# Antibody Fv substitutions against a Pseudomonadota toxin

The starting design is an antibody Fv that sits against a mostly helical surface of a toxin from Pseudomonadota, possibly one domain of a larger protein. Every structure and binding effect described here is computed, not measured.

Target sequence: MKRIRLTPRALQDLDDIADYSLVAWGERQTAQYLADFEKRFQWLAENALLGRSRDEVAPGYRSIRQGSHLIFYVTEGETVVVIGVPHMSRDIEAYFSE

Starting design: VH: EVQLVESGGGLVQPGGSLRLSCAASGFTSIFYRSHWVRKAPGKGLEWVARIKGLSGGTRYADSVKGRFTISADTSKNTAYLQMNSLRAEDTAVYYCSRNDLTLGPGLHYWGQGTLVTVSS VL: DIQMTQSPSSLSASVGDRVTITCRASQDISNYLAWYQEKPGKAPKLLIYSADDLQSGVPSRFSGSRSGTDFTLTISSLQPEDFATYYCQQYKGYPWTFGQGTKVEIK

In silico complex, binder last:
Amino acid sequence: MKRIRLTPRALQDLDDIADYSLVAWGERQTAQYLADFEKRFQWLAENALLGRSRDEVAPGYRSIRQGSHLIFYVTEGETVVVIGVPHMSRDIEAYFSE
Amino acid sequence: EVQLVESGGGLVQPGGSLRLSCAASGFTSIFYRSHWVRKAPGKGLEWVARIKGLSGGTRYADSVKGRFTISADTSKNTAYLQMNSLRAEDTAVYYCSRNDLTLGPGLHYWGQGTLVTVSS
Amino acid sequence: DIQMTQSPSSLSASVGDRVTITCRASQDISNYLAWYQEKPGKAPKLLIYSADDLQSGVPSRFSGSRSGTDFTLTISSLQPEDFATYYCQQYKGYPWTFGQGTKVEIK
């Protein structure tokens, strides 16, 4: 069974998503949006190869959409490492240059 | 079953320090906030501090700012409250609690509390 | 800071009574208001959030309401296990603040 590990950047991205969503949508819709992220991470633990290849960013990177965001990740042995969670409208090259 | 267990309370002289711990078990959400809330003898509940589970962002009540530090070790699923320069008015039962953002607002989970007594 | 003024400080009631507790915010807090129940020797328990939303597992005899900055907790038919101290709490802004509590006693 693969584990999920979140990088410091992914943790900050998710916290920013929570804060933004509370302001933009209120508590009820935010609770559901965040719960759906948790379901998606559980799904990735078993389905990491089904994400879109993102080798143009870095070898082995993949992405999957969740709501209005992209989950970028890589598989390292029995661990799925979530690298970042940018908004889907974000310039991906600029995001990973930071 | 989610459980929060506080530890580290005790008797301390004014000006002294204590570190409280709050170990969580059965809690798996990544979207949470950890809080400390205290109840002084004969008084009501007072919110003390909060730390965000993901980013580690903190907030404090004015009465403890500069003296108390909330922190967390996410690998141990544990939050801490470092209390320095303790005063008699800090005497209270200290509760840790968690808000799970996926369940909505409110402090959903509470420990049973640990007593801190600041007395000469 | 947002002050929460709770009334009454205590009340006596019989099993089966309708009990009403009020809480007033010193400024607008929208619906960012929770109610907690505290029993001796036990941790507080969340009853109501968002002013009128019942927490999972809380009996339907508990209800909340809002009118402007005035908030009400109602117990429609008091039960023996409801004798406790009740607190309102605002979470609109930091620092979060509680009312001073209302003790509900037998008789």

Binder residues carry H: for the heavy chain or L: for the light chain, and target residues have no prefix. Numbering is sequential along each chain rather than by an antibody scheme.

The heavy chain makes most of the contacts. In CDR-H1, H:S29 and the backbone of H:I30 hydrogen-bond to E38, H:I30 lies against E38 and F41, H:F31 sits among L14, L34, F37 and E38, and H:R33 forms a salt bridge with D19. In CDR-H2, H:K52 pairs with D15 and D19, H:L54 covers L11, L14 and D15, and H:S55 hydrogen-bonds to D15. CDR-H3 rests on L34, A35 and E27. From the light chain, L:Y32 meets E27 and L:D53 pairs with R28. This design is the initial running best.

## H:L101->G and H:T102->D

The candidate with H:L101->G and H:T102->D is predicted to be a much worse binder. Both original CDR-H3 residues lie against L34, and the threonine also reaches A35. The variant cannot be placed with confidence, so its contacts are unknown. Removing a leucine and putting a charge beside this nonpolar patch could each be costly, but the two effects are not separated.

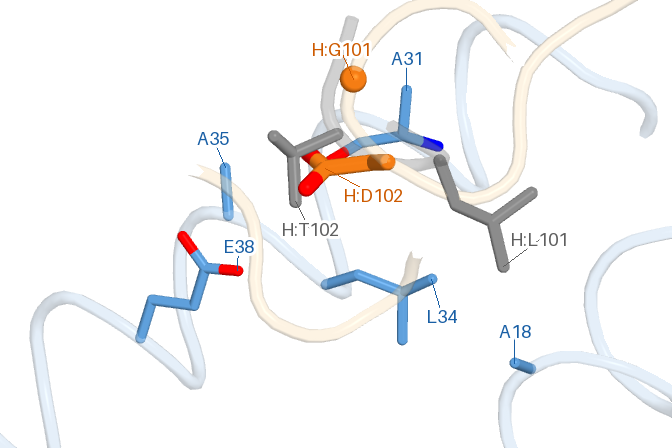
H:L101->G and H:T102->D near A31, L34, A35 and E38, with old side chains in gray, new ones in orange and target residues in blue. These views use one predicted model apiece and draw its polar contacts as dashes; only those that persist from model to model count as bonds in the text.

## H:S55->G and L:S50->V

With H:S55->G and L:S50->V, predicted affinity is retained from the running best. Glycine gives up the serine's hydrogen bond to D15 and only grazes Q12 and D15. In CDR-L2, a faint contact with E27 becomes a faint one with R28. The hydrogen bond appears dispensable, though the substitutions are not carried forward.

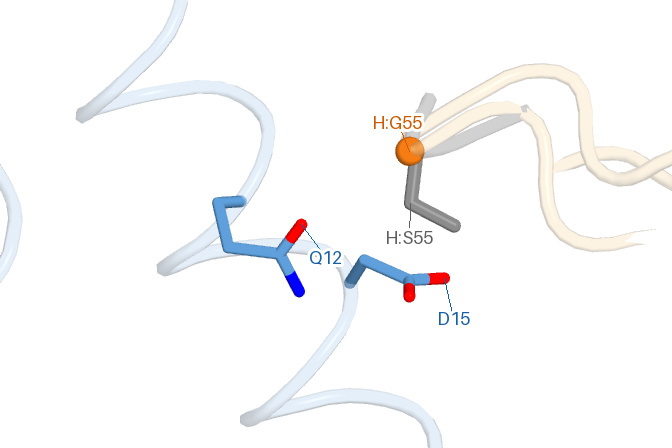
H:S55->G beside Q12 and D15.

## H:F31->H and H:L103->K

Predicted affinity for the H:F31->H, H:L103->K variant drops sharply. Histidine keeps L14, L34 and E38 but loses F37, while lysine loses the leucine's marginal contact with A31. New contacts from H:T102 to E38 and L:Y91 to E27 do not compensate. A smaller, more polar ring probably suits this hydrophobic site poorly, although the lysine may share the blame.

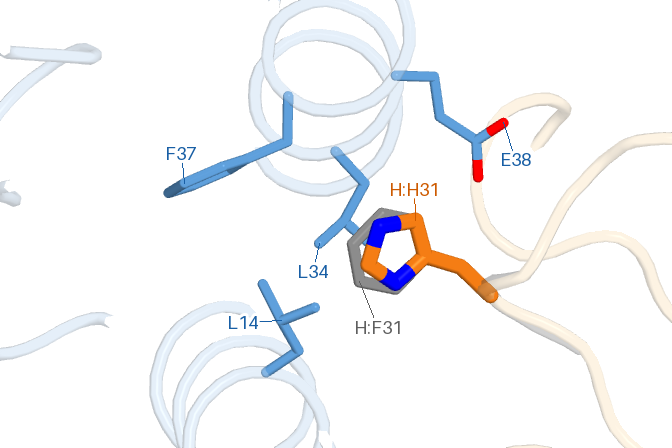
H:F31->H among L14, L34, F37 and E38.

## H:F31->N and L:Y91->M

The binder with H:F31->N and L:Y91->M is a far weaker predicted hit than the running best. Beforehand, the phenylalanine contacts four target residues and the CDR-L3 tyrosine just brushes E27. No reliable placement emerges for the variant. A small polar amide facing L14, L34 and F37 is the likelier cause, but it is not tested alone.

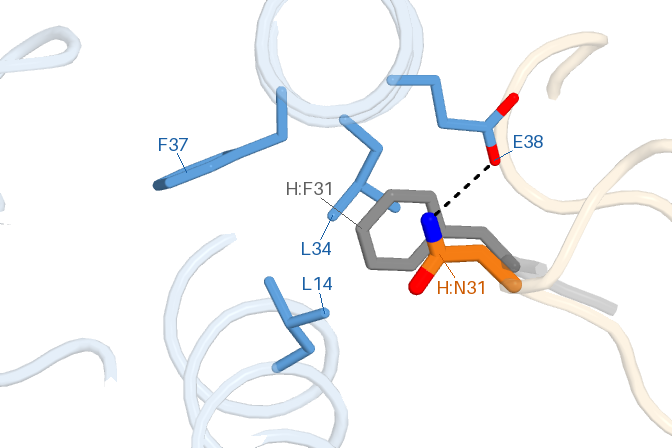
H:F31->N with L14, L34, F37 and E38.

## H:F31->Y and H:S55->R

H:F31->Y with H:S55->R is predicted to make a much worse binder. Tyrosine, like histidine, keeps L14, L34 and E38 and loses F37. Arginine lies along Q12 and D15 and replaces the serine's hydrogen bond with a salt bridge to D15, which does not rescue the pair. The site may have no place for tyrosine's hydroxyl, though a cost from the bulky arginine is also possible.

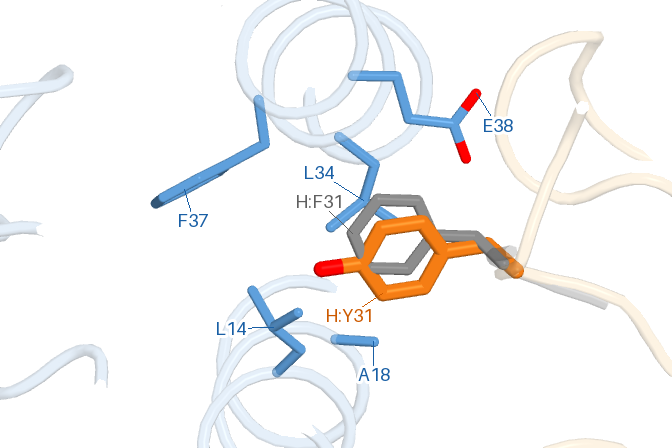
H:F31->Y surrounded by L14, A18, L34, F37 and E38.

## H:G53->S

With H:G53->S, predicted affinity improves over the running best. Neither residue makes a lasting contact with the target, so the contacts do not explain the gain. The position lies between H:K52 and H:L54, and serine, being less flexible than glycine, might steady that part of CDR-H2. This candidate becomes the running best.

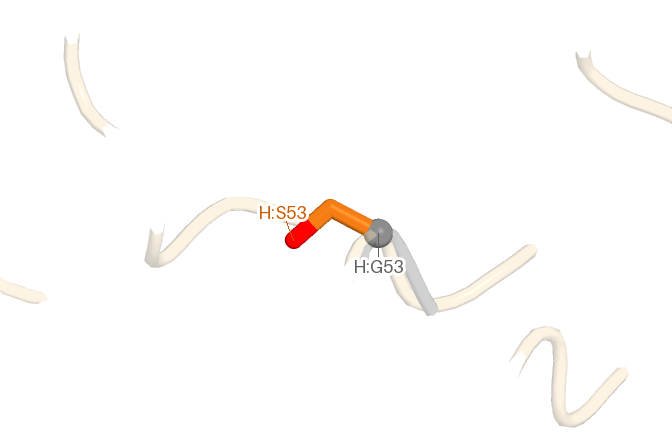
H:G53->S, with no target residue near enough to draw.

## H:I30->K

Predicted affinity for the H:I30->K variant goes down steeply. The backbone hydrogen bond to E38 survives, but the contact with F41 disappears, and lysine forms no salt bridge in exchange. Since this is a single substitution, it is good evidence that the side chain matters, probably as a nonpolar cover for F41.

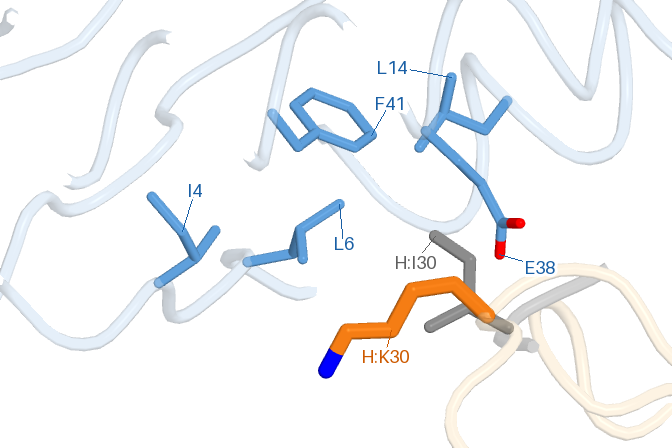
H:I30->K near I4, L6, L14, E38 and F41.

## H:F31->Y and H:L101->I

The binder with H:F31->Y and H:L101->I is modelled as a far weaker hit than the running best. Both original residues contact L34, and the variant's position on the target is too uncertain to read. The substitutions look conservative, but one adds a hydroxyl and the other moves a branch closer to the backbone. Tyrosine's appearance in a second large loss makes it a suspect without clearing isoleucine.

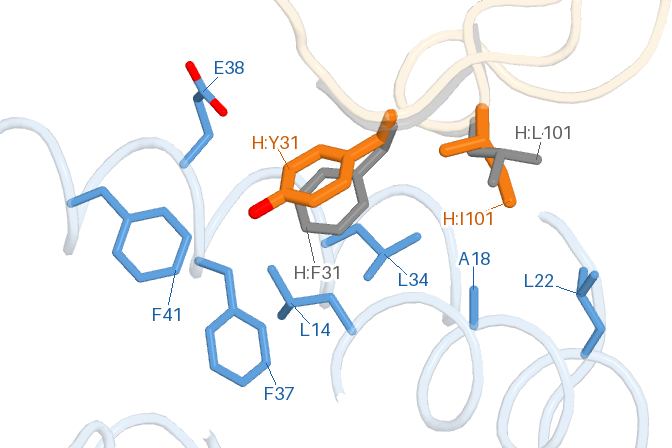
H:F31->Y and H:L101->I with L14, L22, L34, F37 and E38.

## H:P105->L and H:G106->A

H:P105->L together with H:G106->A gives a better predicted binder. Where proline leans on E27, leucine reaches L22 and makes a backbone hydrogen bond to E27. Unlike proline, it has a backbone NH to donate. Alanine lightly touches E27, where glycine has no consistent contact.

Elsewhere, L:S50 and L:Y91 gain hydrogen bonds to E27, and H:I30 picks up L6 while losing its backbone bond to E38. Added nonpolar contact and more partners for E27 plausibly explain the gain, which belongs to the pair. Both substitutions join the running best.

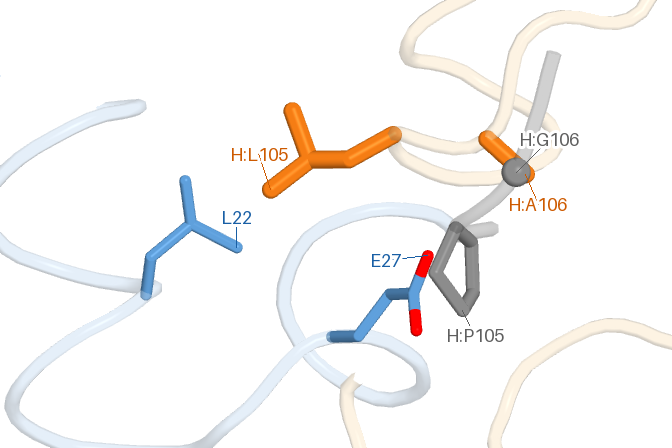
H:P105->L and H:G106->A beside L22 and E27.

## H:R33->W and H:S55->T

With H:R33->W and H:S55->T, computed affinity improves over the running best. The arginine, by now bridging both D15 and D19, gives way to a tryptophan with no persistent target contact. Threonine loses the serine's hydrogen bond but lies against Q12 as well as D15, and H:I30 regains its backbone bond to E38.

The contacts only partly explain a gain that comes despite two lost salt bridges. Perhaps H:K52, which pairs with the same aspartates, makes the arginine redundant. Both substitutions are carried forward, and neither can be credited alone.

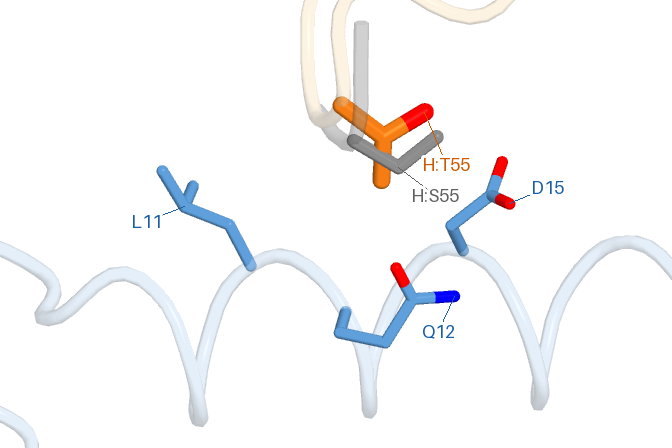
H:S55->T next to L11, Q12 and D15.

## L:D53->V

Predicted affinity for the L:D53->V variant stays about the same. Valine cannot keep the salt bridge with R28 and only skims that residue. The charge pair seems to contribute little, as is common when water competes for both partners. The running best keeps aspartate.

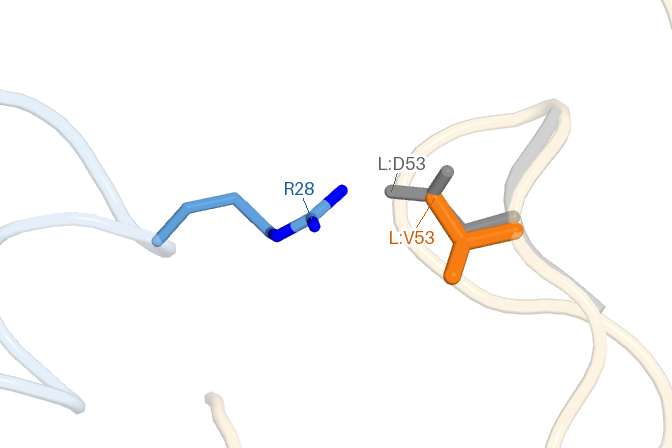
L:D53->V beside R28.

## H:T28->Q

The binder with H:T28->Q is a predicted hit comparable to the running best. Threonine makes a glancing contact with E38, and the longer glutamine holds none. This CDR-H1 position appears peripheral, and threonine stays.

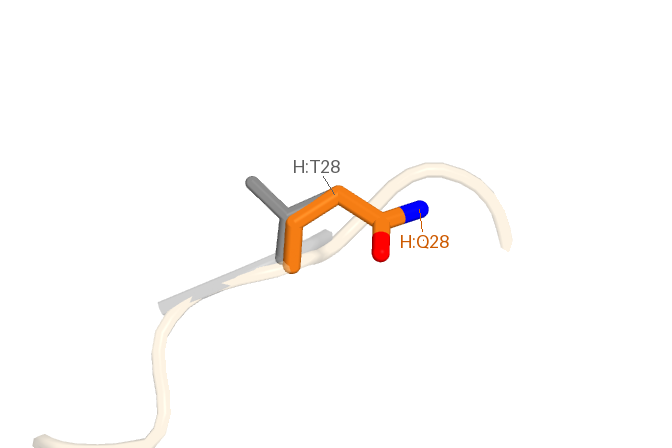
H:T28->Q, with no target residue within drawing distance.

## L:Y32->W

L:Y32->W is predicted to be a neutral change. In the running best, this CDR-L1 tyrosine only brushes L22, G26 and E27. The larger tryptophan makes fuller contact with L22 and E27, but that brings no clear benefit and it is not adopted.

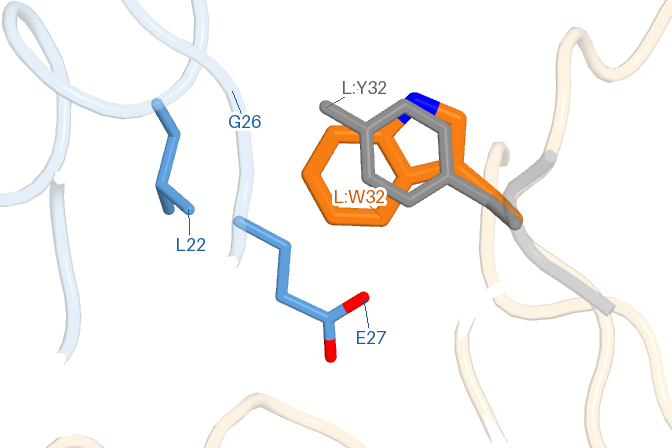
L:Y32->W near L22, G26 and E27.

## L:D53->E

With L:D53->E, modelled affinity is retained from the running best. Glutamate preserves the negative charge, yet the salt bridge with R28 fades to a slight touch. As with valine, losing it has little apparent cost, and aspartate remains.

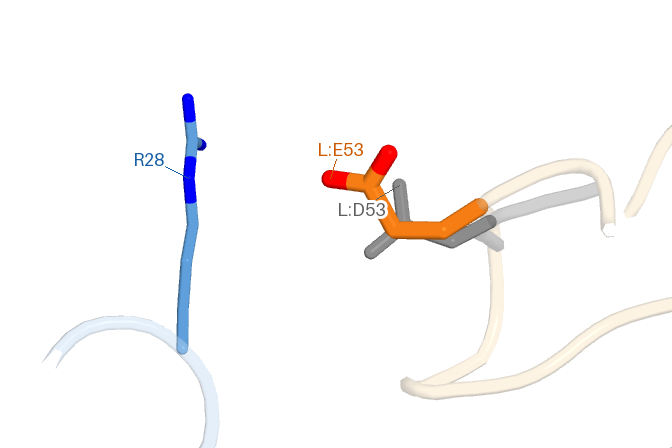
L:D53->E next to R28.

## H:F31->V

Predicted affinity for the H:F31->V variant goes down. Valine loses the ring's packing against L14, L34, F37 and E38, showing only a backbone hydrogen bond to E38. Next door, H:I30 gains contact with E38 and loses L6. This substitution isolates the position and suggests that being nonpolar is not enough: the side chain also needs the ring's size and reach.

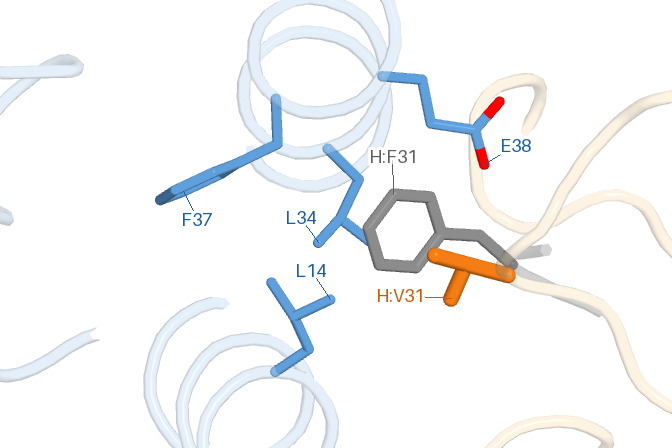
H:F31->V among L14, L34, F37 and E38.

## H:L103->I and L:Y32->N

The binder with H:L103->I and L:Y32->N is expected to be a hit on a par with the running best. Isoleucine grazes A31 just as leucine does, and asparagine keeps only a faint contact with E27. With both tryptophan and asparagine tolerated, L:Y32 looks permissive. Neither substitution is kept.

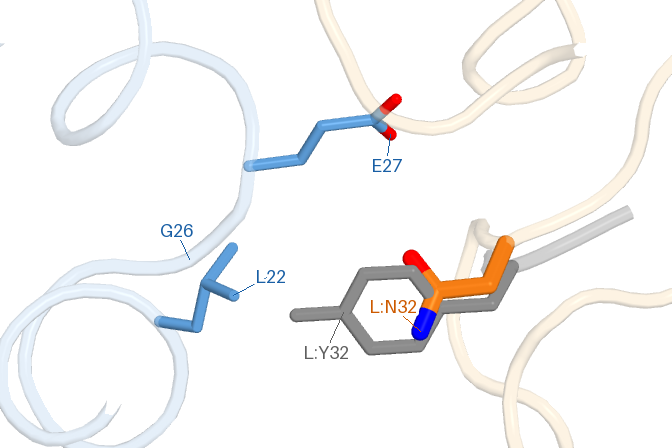
L:Y32->N with L22, G26 and E27.

## H:K52->G and H:L54->M

H:K52->G with H:L54->M is predicted to make a worse binder. Glycine loses the lysine's packing against D15 and its salt bridges to D15 and D19. Methionine preserves the leucine's contacts with L11, L14 and D15, and H:L105 gains contact with E27. With H:R33 already replaced, the aspartates are left without a charged partner, so the lysine's removal is the likelier cause, though it is not isolated.

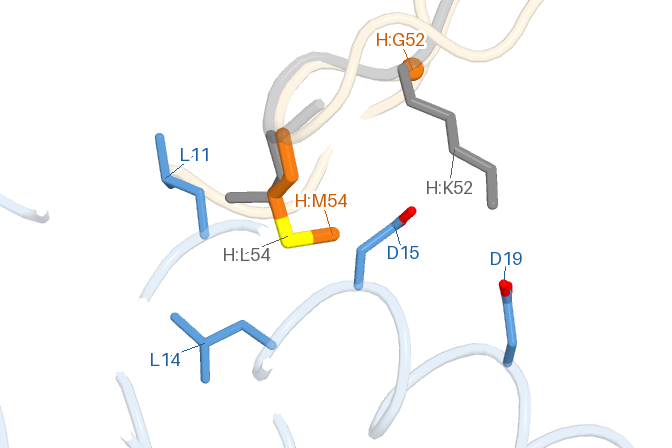
H:K52->G and H:L54->M facing L11, L14, D15 and D19.

## H:T28->S and L:D53->E

With H:T28->S and L:D53->E, predicted affinity matches that of the running best. Serine brushes E38 as threonine does, and this time glutamate keeps the salt bridge with R28. The outcome is similar whether or not that bridge forms, which supports a minor role for it. The running best is unchanged.

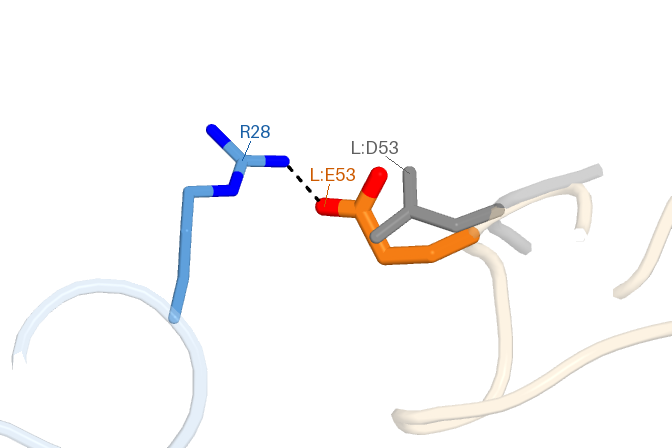
L:D53->E with R28.

## The resulting design

The overall best carries H:R33->W, H:G53->S, H:S55->T, H:P105->L and H:G106->A, with the light chain unchanged. It is predicted to bind far better than the starting design, and its interface is modelled with confidence.

Final design: VH: EVQLVESGGGLVQPGGSLRLSCAASGFTSIFYWSHWVRKAPGKGLEWVARIKSLTGGTRYADSVKGRFTISADTSKNTAYLQMNSLRAEDTAVYYCSRNDLTLGLALHYWGQGTLVTVSS VL: DIQMTQSPSSLSASVGDRVTITCRASQDISNYLAWYQEKPGKAPKLLIYSADDLQSGVPSRFSGSRSGTDFTLTISSLQPEDFATYYCQQYKGYPWTFGQGTKVEIK

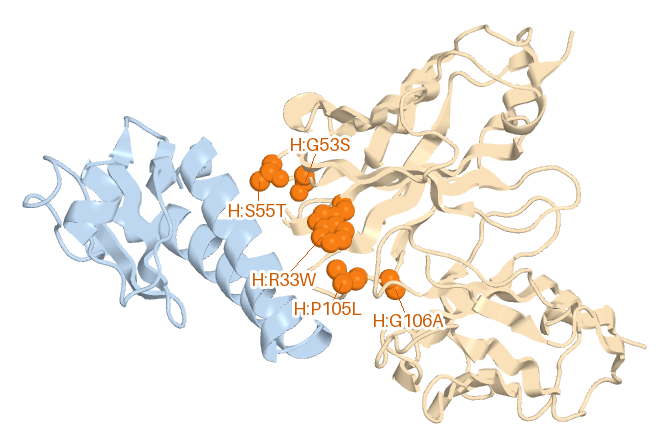
The whole final complex, with the target in pale blue, the binder in pale orange and side chains that differ from the start as orange spheres.

## What this target wants from a binder

The predictions favor close nonpolar cover of L14, L34, F37 and F41. The clearest preferences are phenylalanine at H:31 and isoleucine at H:30, each supported by a single substitution. H:L54 extends the cover to L11, and H:L101 and H:T102 hold L34 and A35, although none of these three is tested alone.

Around that patch, the predictions favor lysine at H:52 for D15 and D19, and the pairing of H:W33 with H:T55. They also favor serine at H:53, and H:L105 with H:A106, a combination that reaches L22 and brings hydrogen bonds to E27 from both chains. H:28, L:32 and L:53 tolerate the substitutions tried and offer no clear gain.

The changes to avoid, on these predictions, are a smaller or more polar side chain at H:31, a charge at H:30, stripping the CDR-H3 contacts with L34, and leaving D15 and D19 without any positive partner. Salt bridges alone are a poor guide, since several are lost here with no predicted penalty.